# Shaping a nanobody against an antirestriction protein

A largely helical surface that mixes oily and charged side chains poses a chemical problem: a binder must cover nonpolar groups without cutting polar ones off from both water and bonding partners. Here that surface belongs to an antirestriction protein, and the binder is a 126-residue nanobody. None of these binders has been made or assayed, so every structure and outcome is computed.

Target sequence: MKQTFGQVFNTHPLLETHFYNMADRVSGGDYKGGSWNDSEPSEGVLYAKLNSPQEKIKATNPAAYVETEVSTDAFSIVVNLYFWSDLSFQLTGELKELAIKRFHALRDWAVNEHPDAGDIYQLTD

Starting nanobody: QVQLVESGGGLVQAGDSLRLSCAASGRTSRIYVVAWFRQAPGKEREFVAAIRWSRGNTYYADSVRGRFTISKDNAKNTVNLRMNSLKSEDTAIYYCAASVMFPGGRLGREGAYHYWGQGTQVTVSS

Predicted starting complex, target first:
Amino acid sequence: MKQTFGQVFNTHPLLETHFYNMADRVSGGDYKGGSWNDSEPSEGVLYAKLNSPQEKIKATNPAAYVETEVSTDAFSIVVNLYFWSDLSFQLTGELKELAIKRFHALRDWAVNEHPDAGDIYQLTD
Amino acid sequence: QVQLVESGGGLVQAGDSLRLSCAASGRTSRIYVVAWFRQAPGKEREFVAAIRWSRGNTYYADSVRGRFTISKDNAKNTVNLRMNSLKSEDTAIYYCAASVMFPGGRLGREGAYHYWGQGTQVTVSS
Repeated sequence: MKQTFGQVFNTHPLLETHFYNMADRVSGGDYKGGSWNDSEPSEGVLYAKLNSPQEKIKATNPAAYVETEVSTDAFSIVVNLYFWSDLSFQLTGELKELAIKRFHALRDWAVNEHPDAGDIYQLTD
Repeated sequence: QVQLVESGGGLVQAGDSLRLSCAASGRTSRIYVVAWFRQAPGKEREFVAAIRWSRGNTYYADSVRGRFTISKDNAKNTVNLRMNSLKSEDTAIYYCAASVMFPGGRLGREGAYHYWGQGTQVTVSS
């Protein structure tokens, strides 16, 4: 059974705050808010997609010294990947397993199919 | 999933060198980091060294820096720990661990690792 971001945040409300904090951290403060909607570009590939007047947003991978401006959709995907990765280290049980599953499904699709695959790869390597 | 098997442990004299190997199998393309941890009797498991799977960056605990070298053999999907100038304090069970998720700054924490080997005993006598 697939769980949307709405369903996850209804069940675990503190995760929603954590998600938005992750968006801020990934952008180094360049993220200025917006609405996030569920997106399923391929079966089993789910992410929260940012709807924002910003067309481009800075995204960072401090561990690899990567900082680049990307499309808002690529930024959304990177935030989702950091969110699931962080949860996989902090949580246990079903939610940990969900985080691992969501991370790999999204990243495998994104680095092979997304128009900004190269940026997404570098930002999450 | 990912399976890890350690080898190369044994009994050696202080000052000797020893090489541990960690063979990775399964979904190894998902590995981000491989690390060595060790646990002496009555102590908590502690970080020894880590290597980033794709980029090859290495990280070491202060107690082993300059004496131990972690490296990866891409052809064999193995990670090696070469331990030089061994001391009695290095006696422990050495564990190989792999993270399949982006760990950030958590490389030294055992909670950052999703798969673990069975361990291999290293004993350093004086």

Numbering runs sequentially along each chain, without an antibody scheme. All substitutions are in the nanobody's binding loops, CDR1 to CDR3. Each variant is built from, and compared with, the current lead. At first this is the starting nanobody, which has no reliably predicted position on the target.

## 1. What does R52V do in CDR2?

Result: The variant scores below the starting design. A small branched side chain replaces a long cation, but neither version docks convincingly, so contacts cannot explain the drop.

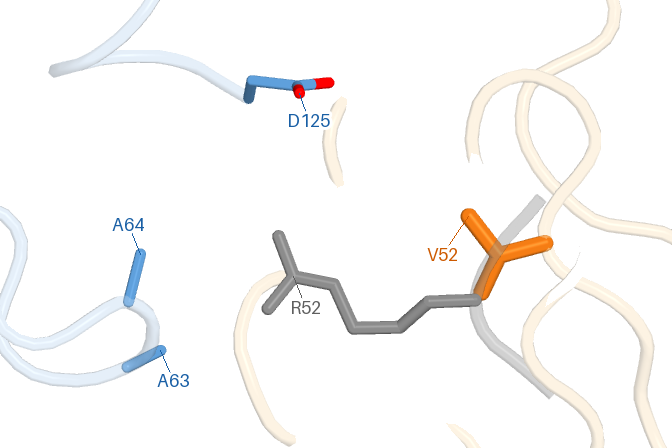
R52V near target Ala63, Ala64 and Asp125, with the old side chain gray, the new one orange and target residues blue. These views use one predicted model apiece and draw its polar contacts as dashes; the description keeps to bonds found in a majority of the models.

## 2. How do F102N, A112E and H114V fare together?

Result: This CDR3 combination is predicted to impair binding. The binding mode stays uncertain, and no single substitution can be blamed.

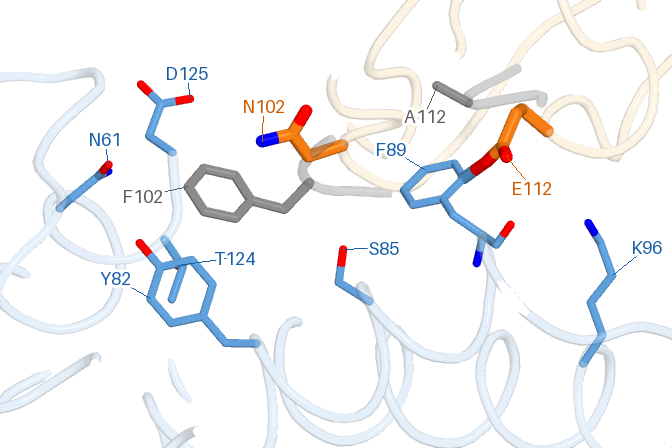
F102N and A112E, with target residues including Tyr82, Ser85, Phe89 and Lys96.

## 3. What happens with Y32D in CDR1?

Result: The calculation disfavors it. An aromatic ring gives way to a short acid, but with no dependable model of either complex, the cause is unclear.

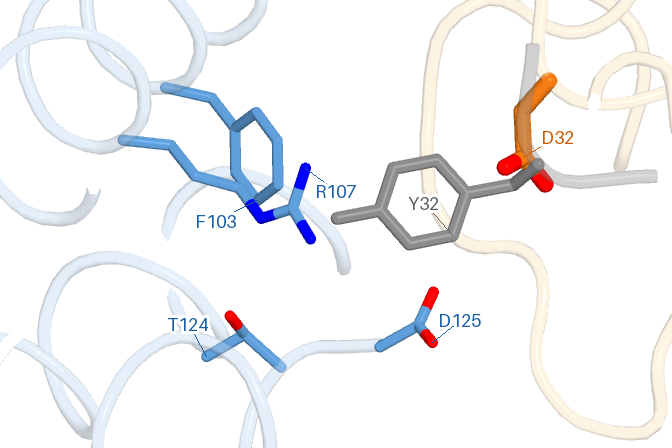
Y32D beside target Phe103, Arg107, Thr124 and Asp125.

## 4. What is the effect of G111T in CDR3?

Result: It scores about level with the starting design, which is kept. Threonine restricts the backbone more than glycine, yet the nanobody's placement remains unresolved.

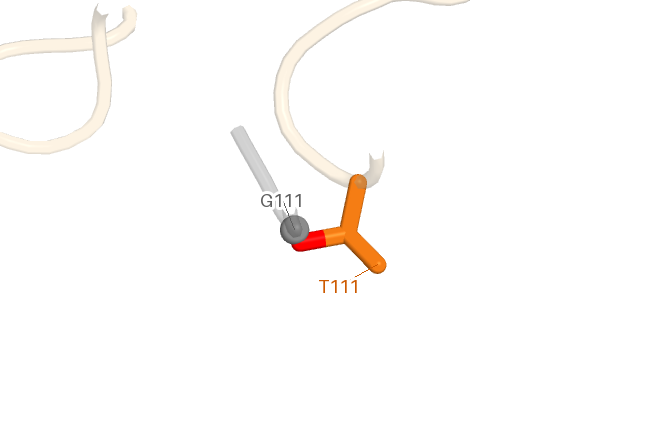
G111T, with no target residue near enough to draw.

## 5. What does G104L do in CDR3?

Result: G104L is predicted to improve binding, and the variant becomes the current lead. A defined complex now emerges, with Leu104 resting against target Tyr82, Ser85 and Asp86. Leucine supplies nonpolar surface that glycine lacks, which may anchor the loop on this helix.

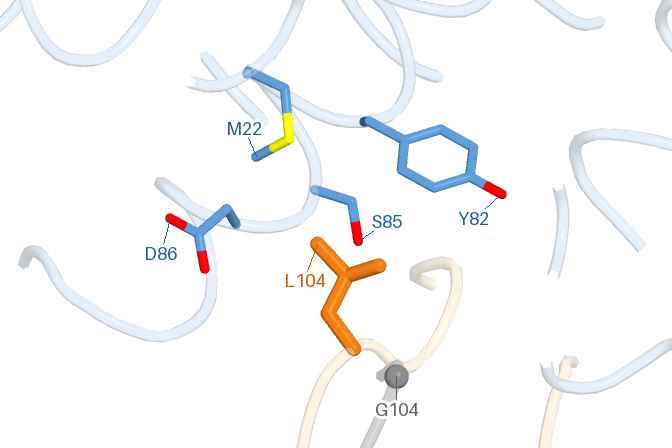
G104L with target Met22, Tyr82, Ser85 and Asp86.

## 6. How does M101A fare in CDR3?

Result: It scores far above the current lead and is carried forward. Methionine touches target Ser85, Ser88, Phe89, Ile100 and Phe103; alanine keeps only Ser85, Phe89 and Phe103. However, binder Ser99 and Pro103 now reach target Phe89, and binder Phe102 reaches Ser85.

The smaller side chain probably lets the loop sit closer. The gain comes even though binder Arg30 loses its salt bridge to target Asp108, and Phe102 leaves target Asp125.

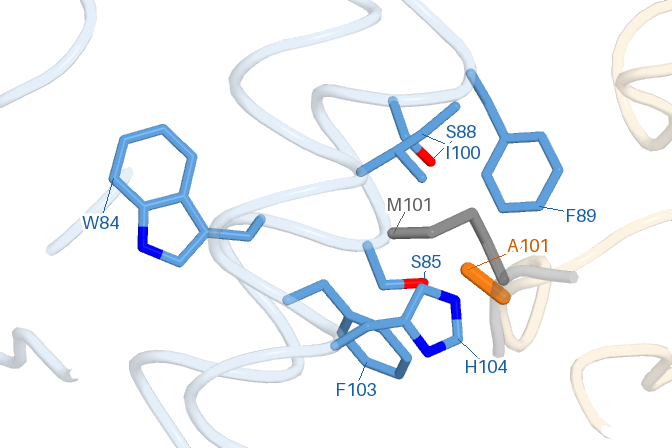
M101A among target residues including Ser85, Phe89, Ile100 and Phe103.

## 7. What follows from V100T in CDR3?

Result: The calculation strongly disfavors it. Binder Val100 lies against target Ile100 and hydrogen-bonds through its backbone to target His104. With threonine, the complex is no longer reliably placed. The shapes are similar, so trading a methyl for a hydroxyl beside an oily partner is the likely cost.

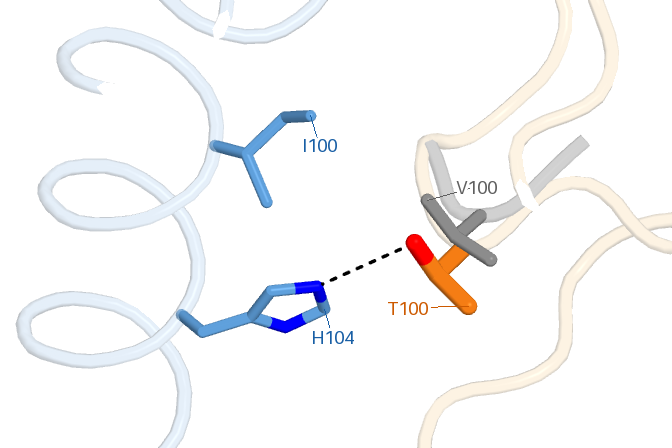
V100T with target Ile100 and His104.

## 8. What does Y32N do in CDR1?

Result: Y32N is predicted to impair binding severely. Binder Tyr32 touches target Phe103 and Asp125, and hydrogen-bonds to Arg107 and the backbone of Thr124. Asparagine holds no lasting contact, probably because it is too short to fill the ring's place.

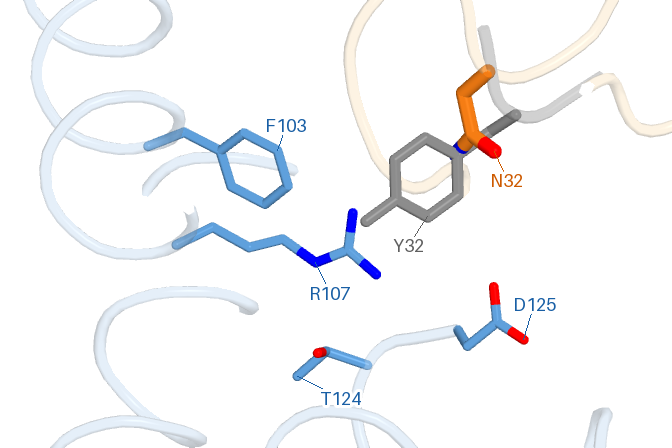
Y32N facing target Phe103, Arg107, Thr124 and Asp125.

## 9. What happens with P103L in CDR3?

Result: This variant falls far below the current lead. Binder Pro103 sits against target Phe89, whereas leucine leaves the docking uncertain. Both are nonpolar, which suggests that proline's compact shape or backbone constraint matters.

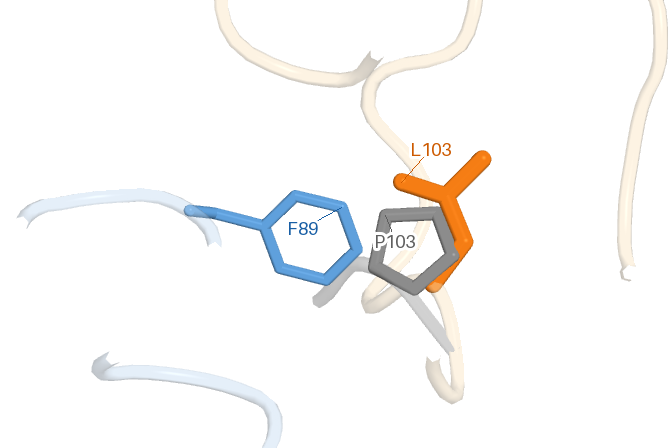
P103L beside target Phe89.

## 10. What about P103R at the same position?

Result: Arginine is disfavored by the calculation. It still touches target Phe89, and binder His114 gains a backbone hydrogen bond to target Lys96, but binder Ser54 loses its hydrogen bond to target Asp125. Removing proline may shift the loop enough to disturb distant contacts.

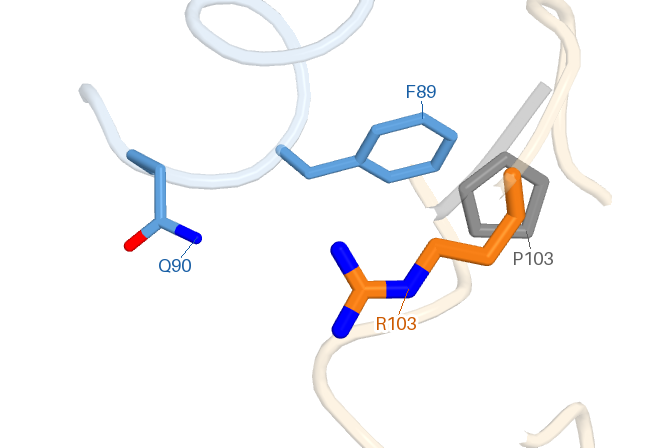
P103R with target Phe89 and Gln90.

## 11. How does Y32S fare in CDR1?

Result: It scores below the current lead. Serine retains a hydroxyl, but keeps none of tyrosine's steady contacts with target Phe103, Arg107, Thr124 and Asp125. A hydroxyl without the ring's reach appears insufficient.

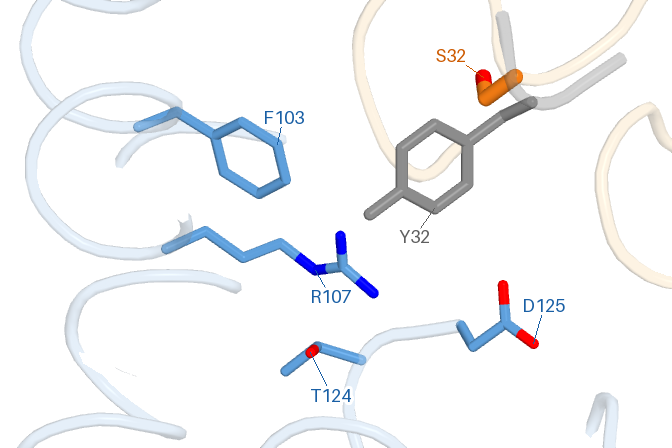
Y32S near target Phe103, Arg107, Thr124 and Asp125.

## 12. How does Y32F fare in CDR1?

Result: The calculation favors Y32F, making this the current lead. Phenylalanine gives up tyrosine's hydrogen bonds to target Arg107 and Thr124, yet lies against target Phe103, Arg107 and Asp125. Binder Phe102 also gains contact with target Leu81.

Together with the aspartate, asparagine and serine variants, this points to the ring as the useful part. The hydroxyl's bonds may not repay the cost of taking it out of water.

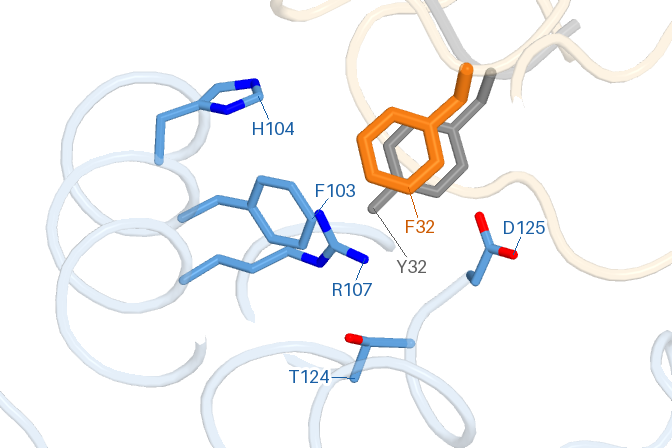
Y32F with target Phe103, His104, Arg107, Thr124 and Asp125.

## 13. What do S54L, F102Y and P103Y do together?

Result: They are predicted to impair binding greatly. In CDR2, Leu54 cannot form serine's hydrogen bond to target Asp125 and only grazes it and Tyr121. In CDR3, Tyr102 keeps target Tyr82 and the backbone bond to Ser85, but trades packing with target Leu81, Ser85, Phe103 and Thr124 for Ala63, Asp125 and a hydrogen bond to Asn61.

Binder Tyr103 still meets target Phe89, and binder Arg55 adds packing against Asp125. The lost bond, the rearranged ring and the missing proline could each contribute.

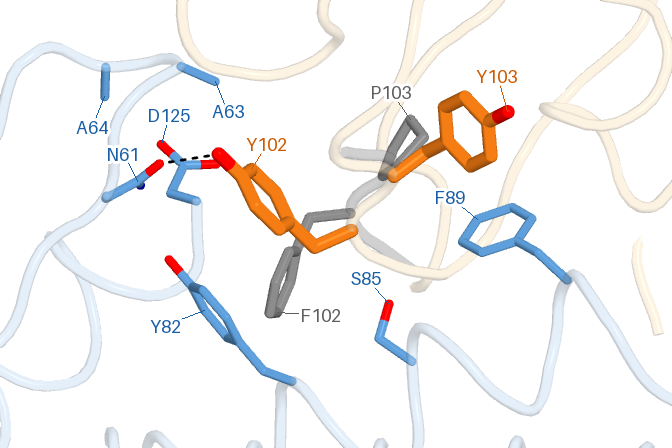
F102Y and P103Y, with target residues including Asn61, Tyr82, Phe89 and Asp125.

## 14. What is the effect of R55W in CDR2?

Result: The variant scores far below the current lead. Binder Arg55 touches target Ala64 and forms a salt bridge with Asp125. Tryptophan is bulky and uncharged, and no dependable docking remains, plausibly because that charge pair is lost.

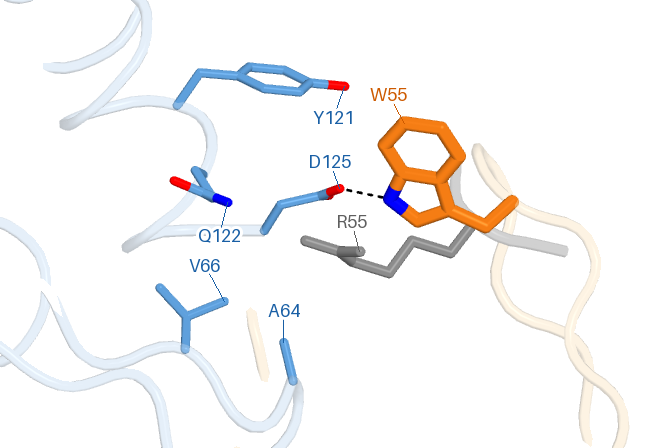
R55W with target Ala64, Val66, Tyr121, Gln122 and Asp125.

## 15. What do R30Y, F102P and A112M do together?

Result: The trio is predicted to improve binding, and all three are carried forward. In CDR1, Tyr30 touches target His104, as arginine does. In CDR3, Pro102 gives up target Leu81 and Thr124 but keeps Tyr82, Ser85, Phe103 and the backbone bond to Ser85. Met112, like alanine, merely brushes target Phe89.

Binder Leu104 gains contact with target Asp86 and a backbone hydrogen bond to Arg25, while binder His114 gains a backbone bond to target Lys96. Adjacent prolines may hold CDR3 in a suitable shape, but no substitution is tested alone.

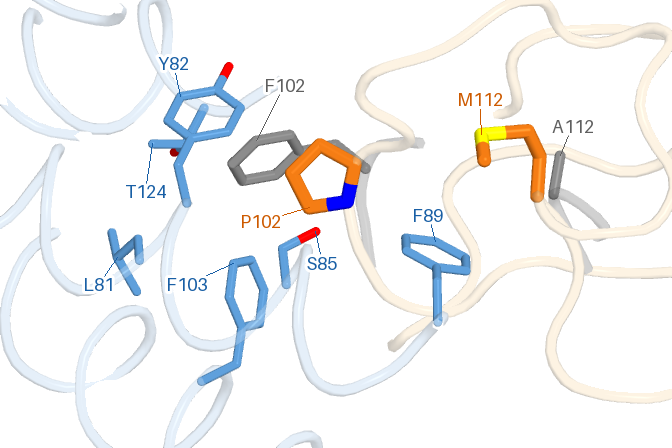
F102P and A112M, with target residues including Tyr82, Ser85, Phe89 and Phe103.

## 16. What do Y30F, R52Y and R55K do together?

Result: The calculation strongly disfavors this set. Binder Phe30 adds target Ile100 to its His104 contact, while Tyr52 loses arginine's faint touch on target Ala63. Lys55 preserves the salt bridge to target Asp125, but not arginine's Ala64 contact or hydrogen bond to Gln122.

Binder Phe32 and Ser54 also lose Asp125, and binder Ser99 leaves target Phe89 as Met112 settles against it. Charge alone may not replace arginine's branched bonding group, though the other substitutions could be responsible.

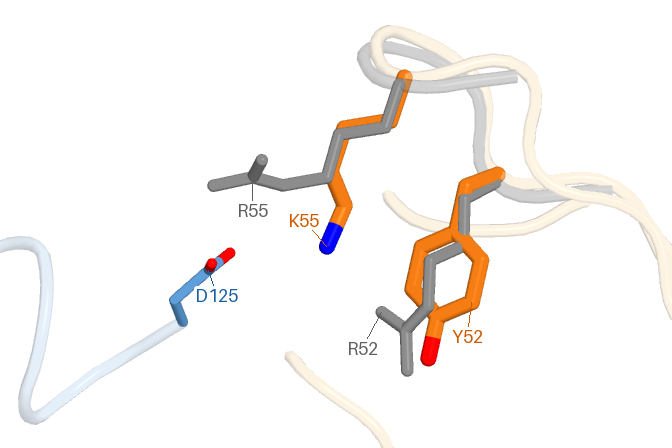
R55K and R52Y near target Asp125, with the old binder laid onto the new pose.

## 17. How does V100T fare in the present CDR3?

Result: It scores far below the current lead. This time threonine keeps the backbone bond to target His104, but loses valine's contact with target Ile100. Binder Ala101 also leaves target Phe103, and binder Leu104 loses its bond to target Arg25. Both tests suggest that this position needs a nonpolar side chain.

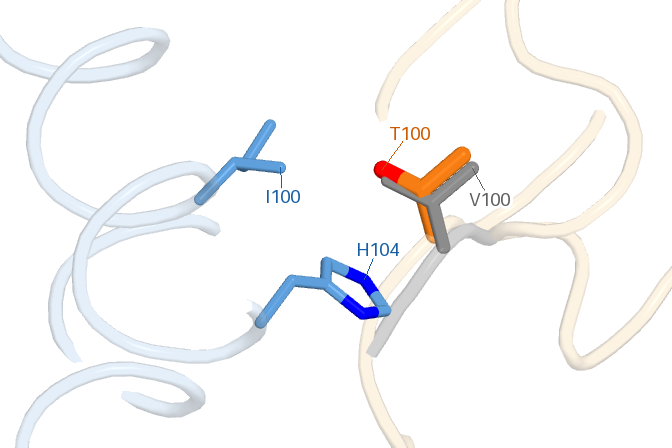
V100T next to target Ile100 and His104.

## What does this target want from a binder?

The best design is variant 15, carrying R30Y, Y32F, M101A, F102P, G104L and A112M. It scores far above the start, with a confidently predicted interface.

Final sequence: QVQLVESGGGLVQAGDSLRLSCAASGRTSYIFVVAWFRQAPGKEREFVAAIRWSRGNTYYADSVRGRFTISKDNAKNTVNLRMNSLKSEDTAIYYCAASVAPPLGRLGREGMYHYWGQGTQVTVSS

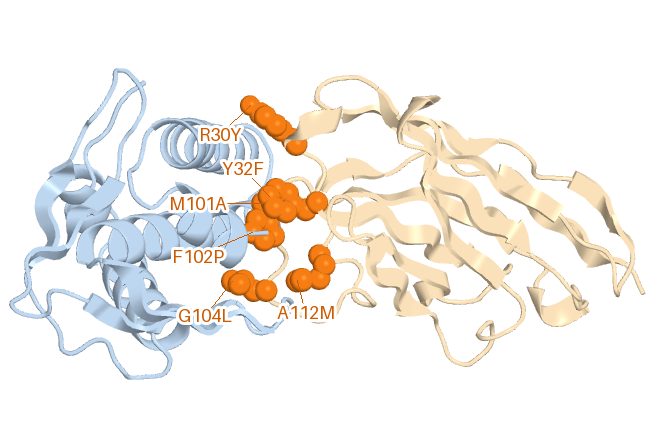
The whole final complex, with the target pale blue, the binder pale orange and side chains that differ from the start as orange spheres.

The predictions favor a compact, nonpolar CDR3 against the target's helices. Binder Val100 meets target Ile100, a small Ala101 fits against target Ser85, Phe89 and Phe103, binder Pro103 rests on Phe89, and binder Leu104 covers target Met22, Tyr82 and Asp86. Binder Pro102 and Tyr30 also make contact, though their individual value is untested.

In CDR1, the calculation prefers phenylalanine at position 32, against target Phe103 and Arg107. In CDR2, it favors keeping polar partners for target Asp125: a hydrogen bond from Ser54 and a salt bridge from Arg55. Binder His114 and Tyr115 add modelled hydrogen bonds to target Ser88 and Glu97, respectively.

The predictions argue against short polar residues at binder position 32, tryptophan at 55, threonine at 100, methionine's bulk at 101 and replacing the proline at 103.